The starting design is a 91-residue minibinder that sits against a Vibrio acyl-CoA synthetase, of which the sequence here may be a single domain.

Starting design: HFKNNDDDGDSGGYGSPPSLYKIFDKLKAYKDIYYDHSDAKGKKARKMAYALAIKLRKAFIKYVKKNPGIWSDEQIASFLAELDAAIAELA

Target: MKKVITLAAALLLSTSALAATQYKDVSTNQTARYLTDAVSTQAEAEALATTFVSELEEKSNFELSQQLPTPHLRMDKRSMEVTDTELSVVTEEADDGSVNYRAVVDVDYSYKYRSSKG

Predicted structure:
């Protein structure tokens, strides 16, 4: 009962191994965090963040690869994709004791790279 | 049509995304040739990739110092580890 499955799996693996002998494409998920300039109102901070996201969504995968961190030498720029953006607002105290606001944009993105498998 | 394409003319512009991208692309191209060829073409590509990996490491360190907070510490460490592994392999 178990013997036939093992033989077929070995043949399929041999074919896949030949295709992968020099290179293997690997998907990765990354996150980058951006802060806006400090501004005097929450509405201004949110507007800056909305503009940043809007501009990010208009960029090509080549332009995204220049802006977003890509900690892999053999990344495939055509596979670059922003998968999520998340906006929040933080407060900070200015030198004069007044309250300033910054928006935080968390960008989730994915890309493929070639693994140095051997 | 002259060799007036030196992108390192100003230290303040050194490590900008376009300059880093050009070095990165050239390194990727030579490493692909090195992996695909075991003959003299591959040996030449190895030497070119080694020189570019050294140049990229220097340019990247300057870039992250001038642009803090864009790459996380984990991303910086991961990229430097890949560069150092490549330099050791190509040496």
């Amino acid at each position: 009962m178990k013997k036939v499955i093992t033989l077929a799996a070995a043949l399929l693996l041999s074919t896949s191994a030949l295709a992968a002998t020099q290179y293997k494409d690997v998907s990765t998920n990354q996150t980058a965090r951006y802060l806006t300039d400090a501004v005097s109102t929450q509405a201004e901070a949110e507007a800056l963040a909305t503009t940043f996201v809007s501009e990010l969504e208009e960029k090509s995968n080549f332009e995204l690869s220049q802006q977003l961190p890509t900690p892999h030498l053999r990344m495939d720029k055509r596979s670059m994709e922003v998968t999520d953006t998340e906006l929040s607002v933080v407060t900070e105290e200015a030198d004069d004791g007044s309250v300033n606001y910054r928006a935080v944009v968390d960008v989730d993105y994915s890309y493929k790279y070639r693994s140095s498998k051997g | 049509h002259f060799k007036n394409n030196d992108d390192d003319g100003d230290s303040g512009g050194y490590g900008s995304p376009p300059s880093l991208y050009k070095i990165f692309d050239k390194l990727k191209a030579y490493k692909d040739i090195y992996y695909d060829h075991s003959d003299a073409k591959g040996k030449k590509a190895r030497k070119m990739a080694y020189a570019l990996a050294i140049k990229l490491r220097k340019a990247f360190i300057k870039y992250v110092k001038k642009n803090p907070g864009i790459w996380s510490d984990e991303q910086i460490a991961s990229f430097l580890a890949e560069l150092d592994a490549a330099i050791a392999e190509l040496a």

All structures and outcomes here are computed predictions, and none has been tested in the laboratory.

Binder helices 2 and 4 meet a target loop running from L68 to M75. From helix 4, Q75 hydrogen-bonds to target Q30, Y109 and the T31 backbone, while F79, E82 and L83 gather around target L73. In the preceding binder loop, W71 lies on target P69, T70 and P71. From helix 2, F24 rests on target H72 and L73, and D25 and D32 form salt bridges with target K77 and R74, respectively.

Each candidate makes one or more swaps in the template, the best binder so far, and is compared with it.

## Candidate 1

What does a larger ring in helix 4, F79W, do?

Predicted affinity falls, so the template stays. F79 fits against target P71 and L73, whereas the tryptophan variant has no reliable placement. The indole may be too bulky for this space.

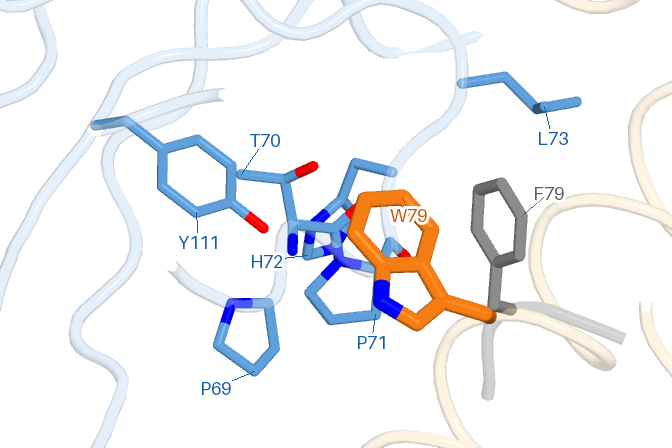
F79W near target P71 and L73, with the old side chain gray, the new one orange and target residues blue. The close-ups each come from a single predicted structure, whose polar contacts are dashed; the text goes by what most predictions agree on, which may be fewer bonds.

## Candidate 2

How does helix 2 take F24R/D25L?

Predicted affinity falls sharply, and the pair is dropped. The swaps remove a ring from target H72 and L73 and an acid from target K77, and no dependable pose emerges. Either swap, or both, could be responsible.

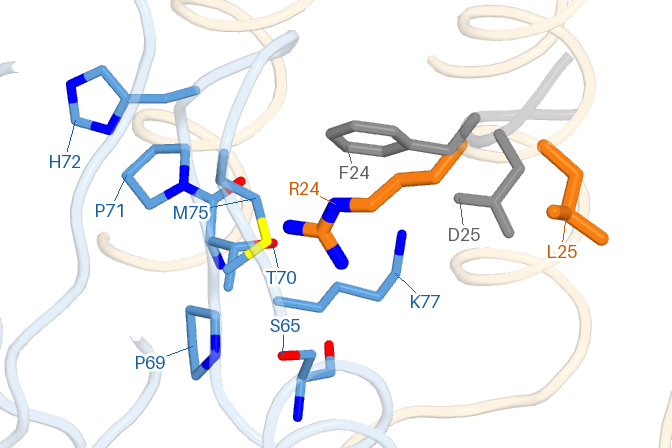
F24R/D25L beside target H72, M75 and K77.

## Candidate 3

What happens when Y35R adds a positive charge to helix 2?

Predicted affinity is about the same, and Y35 stays. The tyrosine leans on target Y23 and R74. In a shifted pose, arginine sits near the like charges of target R74 and R114. Repulsion might be expected, but perhaps the position is loose enough to accommodate it.

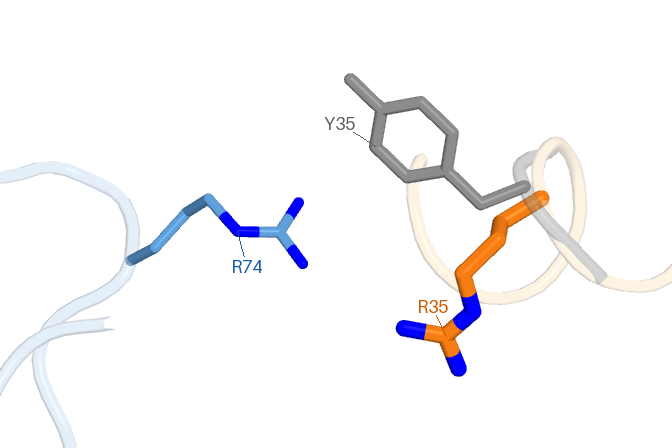
Y35R next to target R74.

## Candidate 4

Q75F trades an amide for a ring in helix 4. What follows?

A large fall in predicted affinity follows, so Q75 is kept. Glutamine hydrogen-bonds to target Q30, T31 and Y109 while resting on target P69 and P71. Phenylalanine's side chain cannot make those bonds, which probably explains why the variant cannot be placed with confidence.

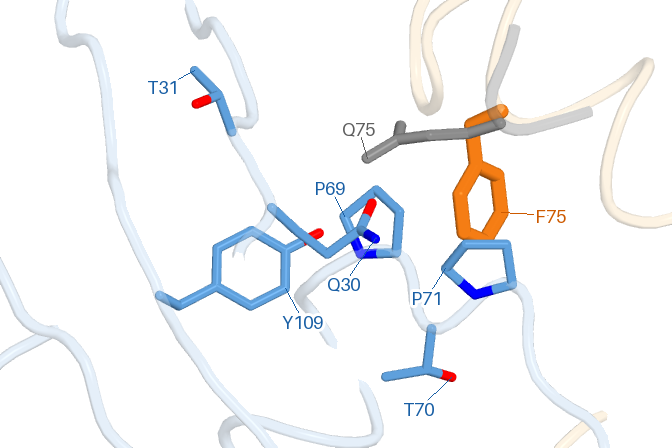
Q75F among target Q30, T31, P69, P71 and Y109.

## Candidate 5

What comes of K28L/S78T, in helices 2 and 4?

Predicted affinity rises greatly, and this becomes the template. K28 only grazes target L73, R74 and M75, but L28 settles onto L73 as the pose shifts. Likewise, S78 brushes target P71, while T78, with its extra methyl, sits against P71 and H72. Closer nonpolar packing and one less positive charge near target R74 plausibly help, though neither swap can be credited alone.

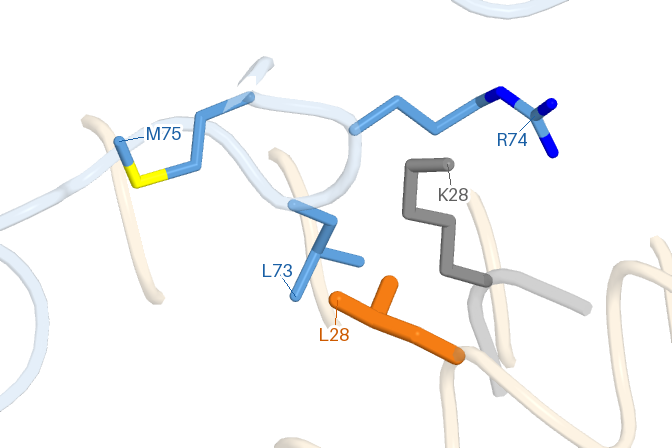
K28L beside target L73, R74 and M75.

## Candidate 6

One turn along helix 2, what does K31I do?

Predicted affinity rises, and I31 joins the template. The lysine has no lasting contact, whereas isoleucine lies against target L73 and R74. Its branched hydrocarbon appears to extend the nonpolar surface beside binder L28.

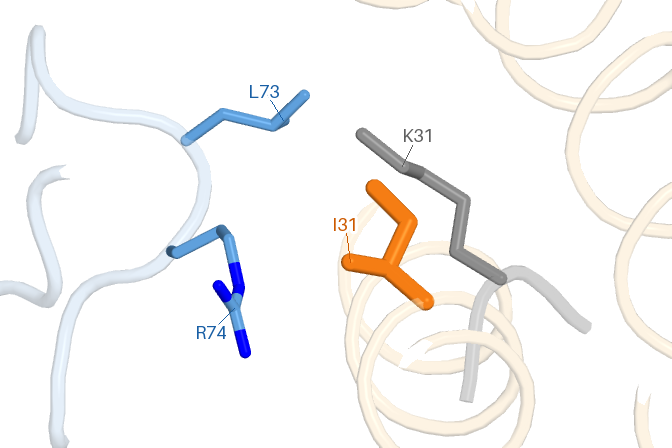
K31I with target L73 and R74.

## Candidate 7

How does Y21S/W71M/A86L fare, spanning helix 2, a loop and helix 4?

Predicted affinity falls steeply, and none of the swaps is kept. In the template, Y21 rests on target Q66, W71 covers target P69 through P71, and A86 just reaches target L73. The variant's pose is uncertain. Aromatic rings stack well on prolines, making the loss of W71 a suspect, but the effects cannot be separated.

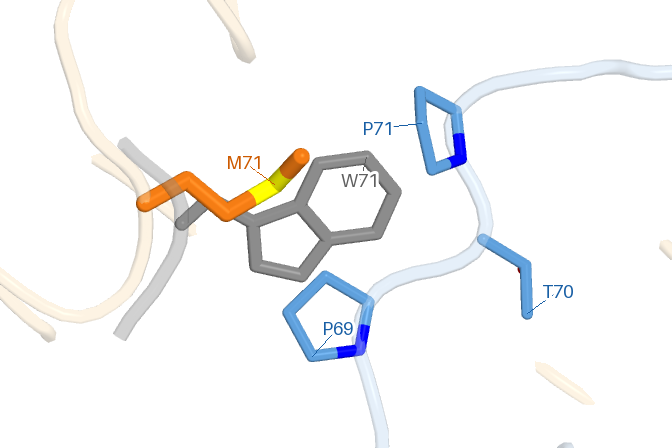
W71M over target P69, T70 and P71.

## Candidate 8

Does K3A, in the binder's N-terminal loop, matter?

Predicted affinity hardly moves, and the template stands. A faint contact with target D37 disappears, while binder F2 comes to rest on target Y34. The lysine seems to contribute little.

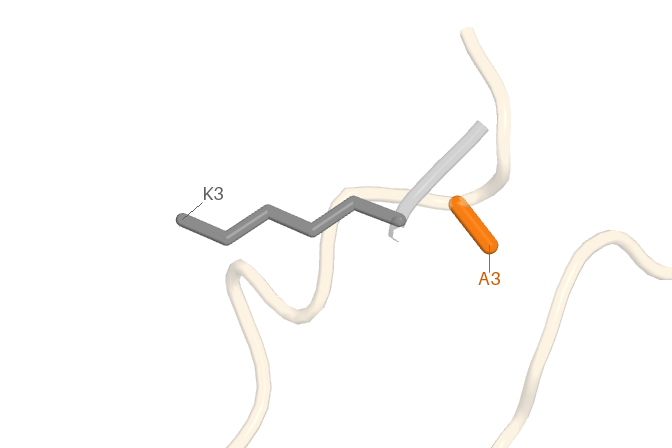
K3A, with no target residue close enough to draw.

## Candidate 9

What is the effect of N5L/W71S/Q75D?

The candidate is set aside after a large fall in predicted affinity. N5, in helix 1, only skims target Y34, but W71 and Q75 both lie on target P69 and P71. Serine lacks the broad ring, and aspartate is shorter than glutamine and lacks its donor group. Those losses may explain why no trustworthy pose is found.

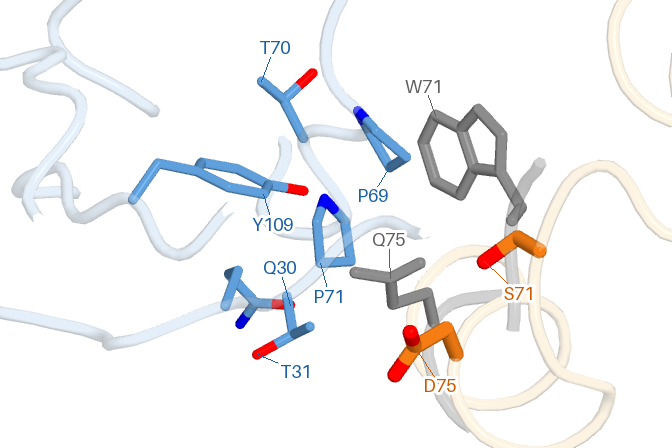
Q75D and W71S near target Q30, P69, P71 and Y109.

## Candidate 10

What if I31V/F79L shrinks two nonpolar side chains?

Predicted affinity falls, so I31 and F79 remain. V31 keeps its contact with target R74, and L79 stays on target P71, adding a backbone hydrogen bond to it. However, both lose target L73, as does binder L83. Uncovering that leucine from several sides is a likely cost.

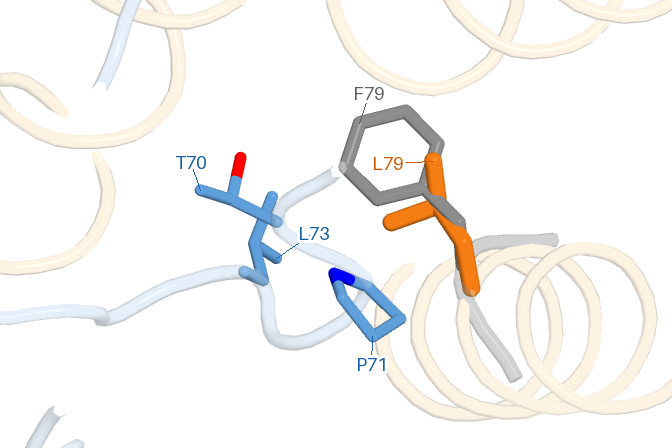
F79L beside target T70, P71 and L73.

## Candidate 11

Where does D6I/L27W, in helices 1 and 2, leave the design?

Its predicted affinity falls far below the template's, and both swaps are discarded. Position 6 has no steady partner before or after, and position 27 touches target L73 either way. The contacts do not explain this result.

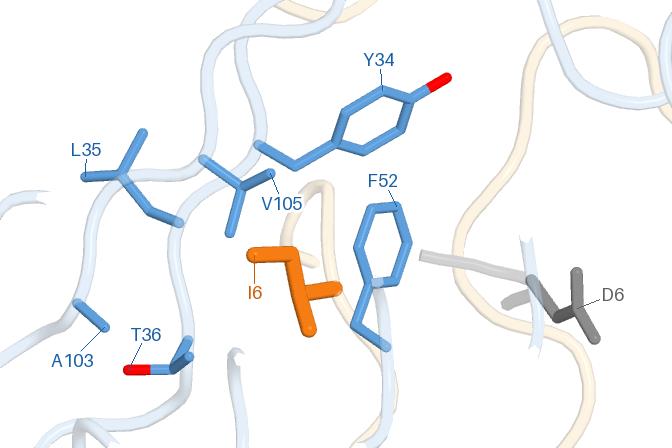
D6I with target Y34, L35, F52 and V105.

## Candidate 12

What does an added acid in helix 4, A85E, change?

It leaves predicted affinity roughly level and is not adopted here. Alanine has no stable contact, and the longer glutamate merely brushes target S116, suggesting a position at the rim of the interface.

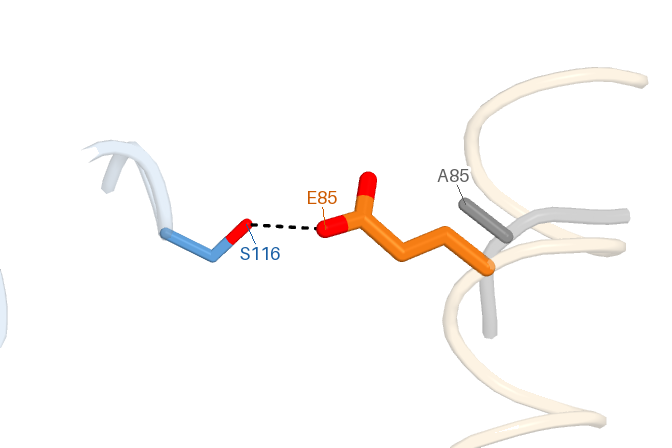
A85E near target S116.

## Candidate 13

How does helix 1 respond to D6H?

There is no clear change in predicted affinity, and D6 stays. Neither side chain holds a target contact. Binder F2 gains one with target L48, apparently without much benefit.

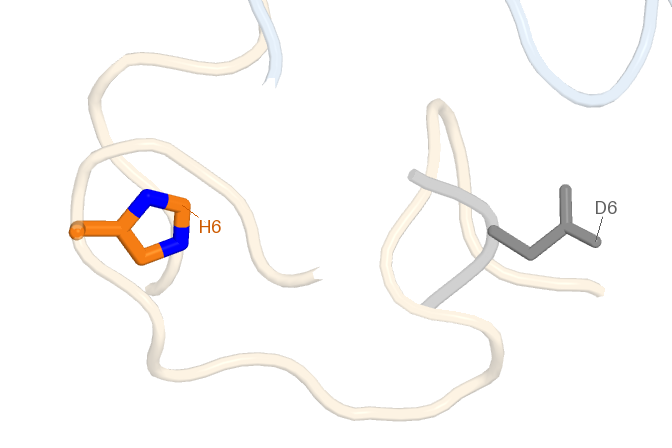
D6H, with no target residue within drawing range.

## Candidate 14

What happens with an amide in helix 2, Y35Q?

Predicted affinity holds steady, so the template is unchanged. The pose shifts, and a hydrogen bond to target R74 replaces the ring's packing against target Y23 and R74. With tyrosine, arginine and glutamine all faring alike, position 35 looks tolerant.

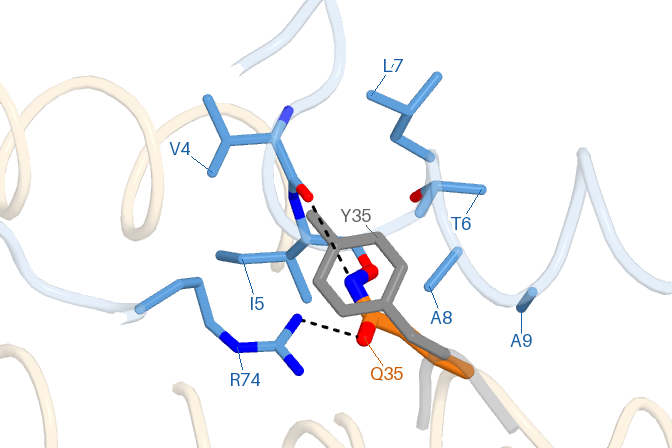
Y35Q with target R74 and the stretch from V4 to A9.

## Candidate 15

What results from Y21S/F24R/A85E, across helices 2 and 4?

Predicted affinity rises, and all three swaps enter the template. F24 lies on target L73. R24 keeps that contact, rests on target T70, and hydrogen-bonds to the T70 side chain and the backbones of target T70 and H72. S21 only grazes target Q66, where tyrosine was seated, and E85 skims target S116. As the pose shifts, binder I31 and Y35 leave target R74, and binder F79 leaves target L73.

The arginine's bonds plausibly outweigh these losses. A85E is neutral alone, but Y21S may share the credit. Since F24R also appears in candidate 2, that fall may reflect D25L or the different template.

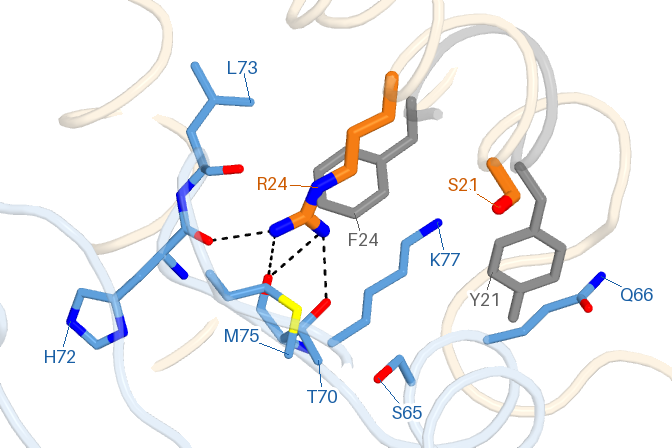
F24R and Y21S near target Q66, T70, H72 and L73.

## Candidate 16

How does R24Y/Q75F/F79P compare?

Predicted affinity falls heavily, and the template is retained. The swaps remove R24's bonds to target T70 and H72, Q75's bonds to target Q30, T31 and Y109, and F79's ring on target P71. Proline may also distort helix 4. The variant has no convincing pose, and any of the three could contribute.

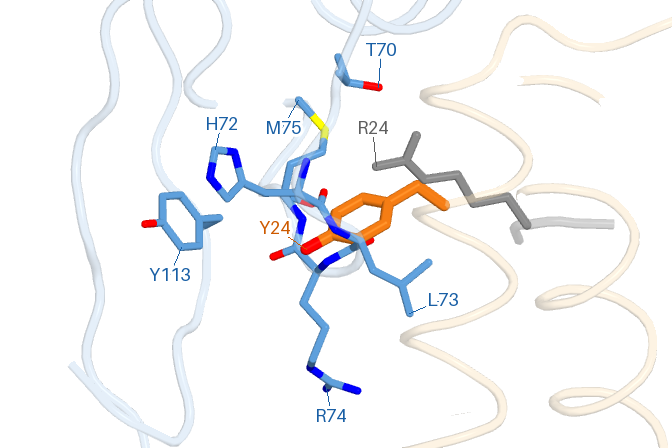
R24Y beside target T70, H72 and L73.

## Candidate 17

What does D25M/L28F do in helix 2?

It brings a steep fall in predicted affinity and is rejected. F28 meets target L73 and R74 just as leucine does, and binder F79 regains target L73. M25, however, scarcely reaches target K77, with which aspartate forms a salt bridge. Both candidates lacking D25 fare badly, pointing to that bridge, although neither isolates it.

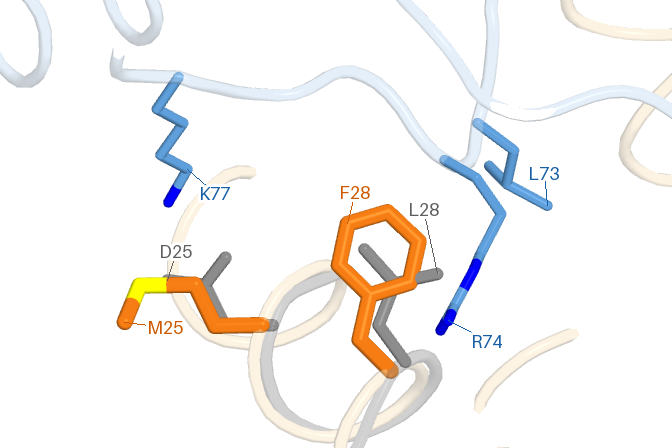
L28F and D25M with target L73, R74 and K77.

## Candidate 18

What does K3A do on the current template?

Once more, predicted affinity is essentially unchanged, and K3 stays. Here the lysine has no regular partner, and alanine lightly touches target L35. Binder R24 loses its packing against target T70 at no evident cost.

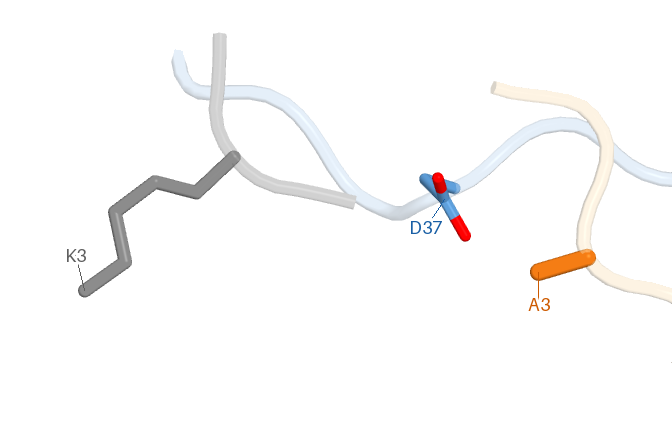
K3A near target D37.

## Candidate 19

What follows from N4D/S16V/F79N, at two loop positions and in helix 4?

Predicted affinity falls a long way, so the swaps are dropped. Position 4 has no steady contact in either form. In a shifted pose, V16 loses serine's packing and backbone hydrogen bond with target Q66, N79 loses target P71, and binder L83 leaves target L73. Valine may alter the loop's shape, and polar asparagine is probably a poor substitute for a ring on proline, but their shares are unknown.

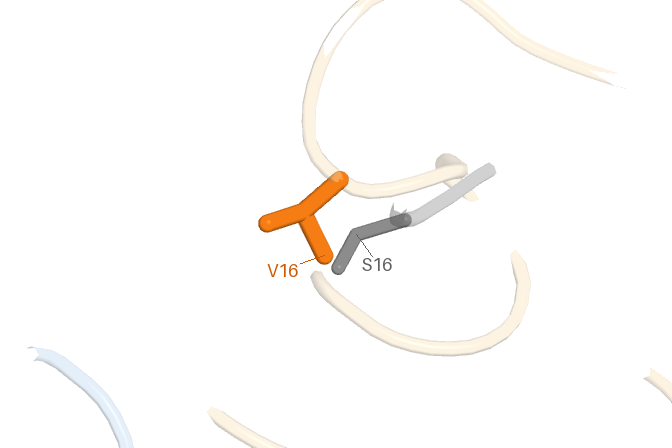
S16V, with no target residue near enough to show.

## The resulting design and what the target wants

The best design overall is candidate 15, carrying Y21S/F24R/K28L/K31I/S78T/A85E. Its predicted affinity is far above that of the start, and its interface is modelled with confidence.

Final design: HFKNNDDDGDSGGYGSPPSLSKIRDKLLAYIDIYYDHSDAKGKKARKMAYALAIKLRKAFIKYVKKNPGIWSDEQIATFLAELDEAIAELA

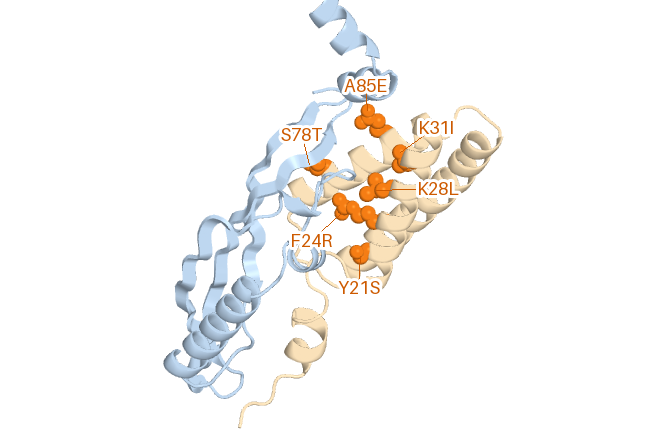
The whole final complex, with the target pale blue, the binder pale orange and side chains that differ from the start as orange spheres.

The predictions favor a binder that wraps the target loop from P69 to R74 in nonpolar side chains. Binder L27, L28 and L83 cover target L73, while W71, T78 and F79 gather on target P71. Isoleucine is preferred to lysine at binder position 31, although it is not among the final pose's main contacts.

Around this patch, they favor matched polar groups: glutamine at 75 for target Q30, T31 and Y109, and, in the final combination, arginine at 24 for target T70 and H72, with aspartate at 25 for target K77. Binder D32 pairs with target R74 and binder E82 bonds to the target L73 backbone, though neither is varied. The backbones of binder G15 and S16 hold target Q67 and Q66.

The predictions disfavor phenylalanine at binder position 75 and tryptophan at 79. Less certainly, because the swaps come in groups, they argue against losing D25, W71 or S16, placing large rings at 27 or 28, and using a smaller or polar residue at 79. Single swaps at binder positions 3, 6, 35 and 85 make little predicted difference.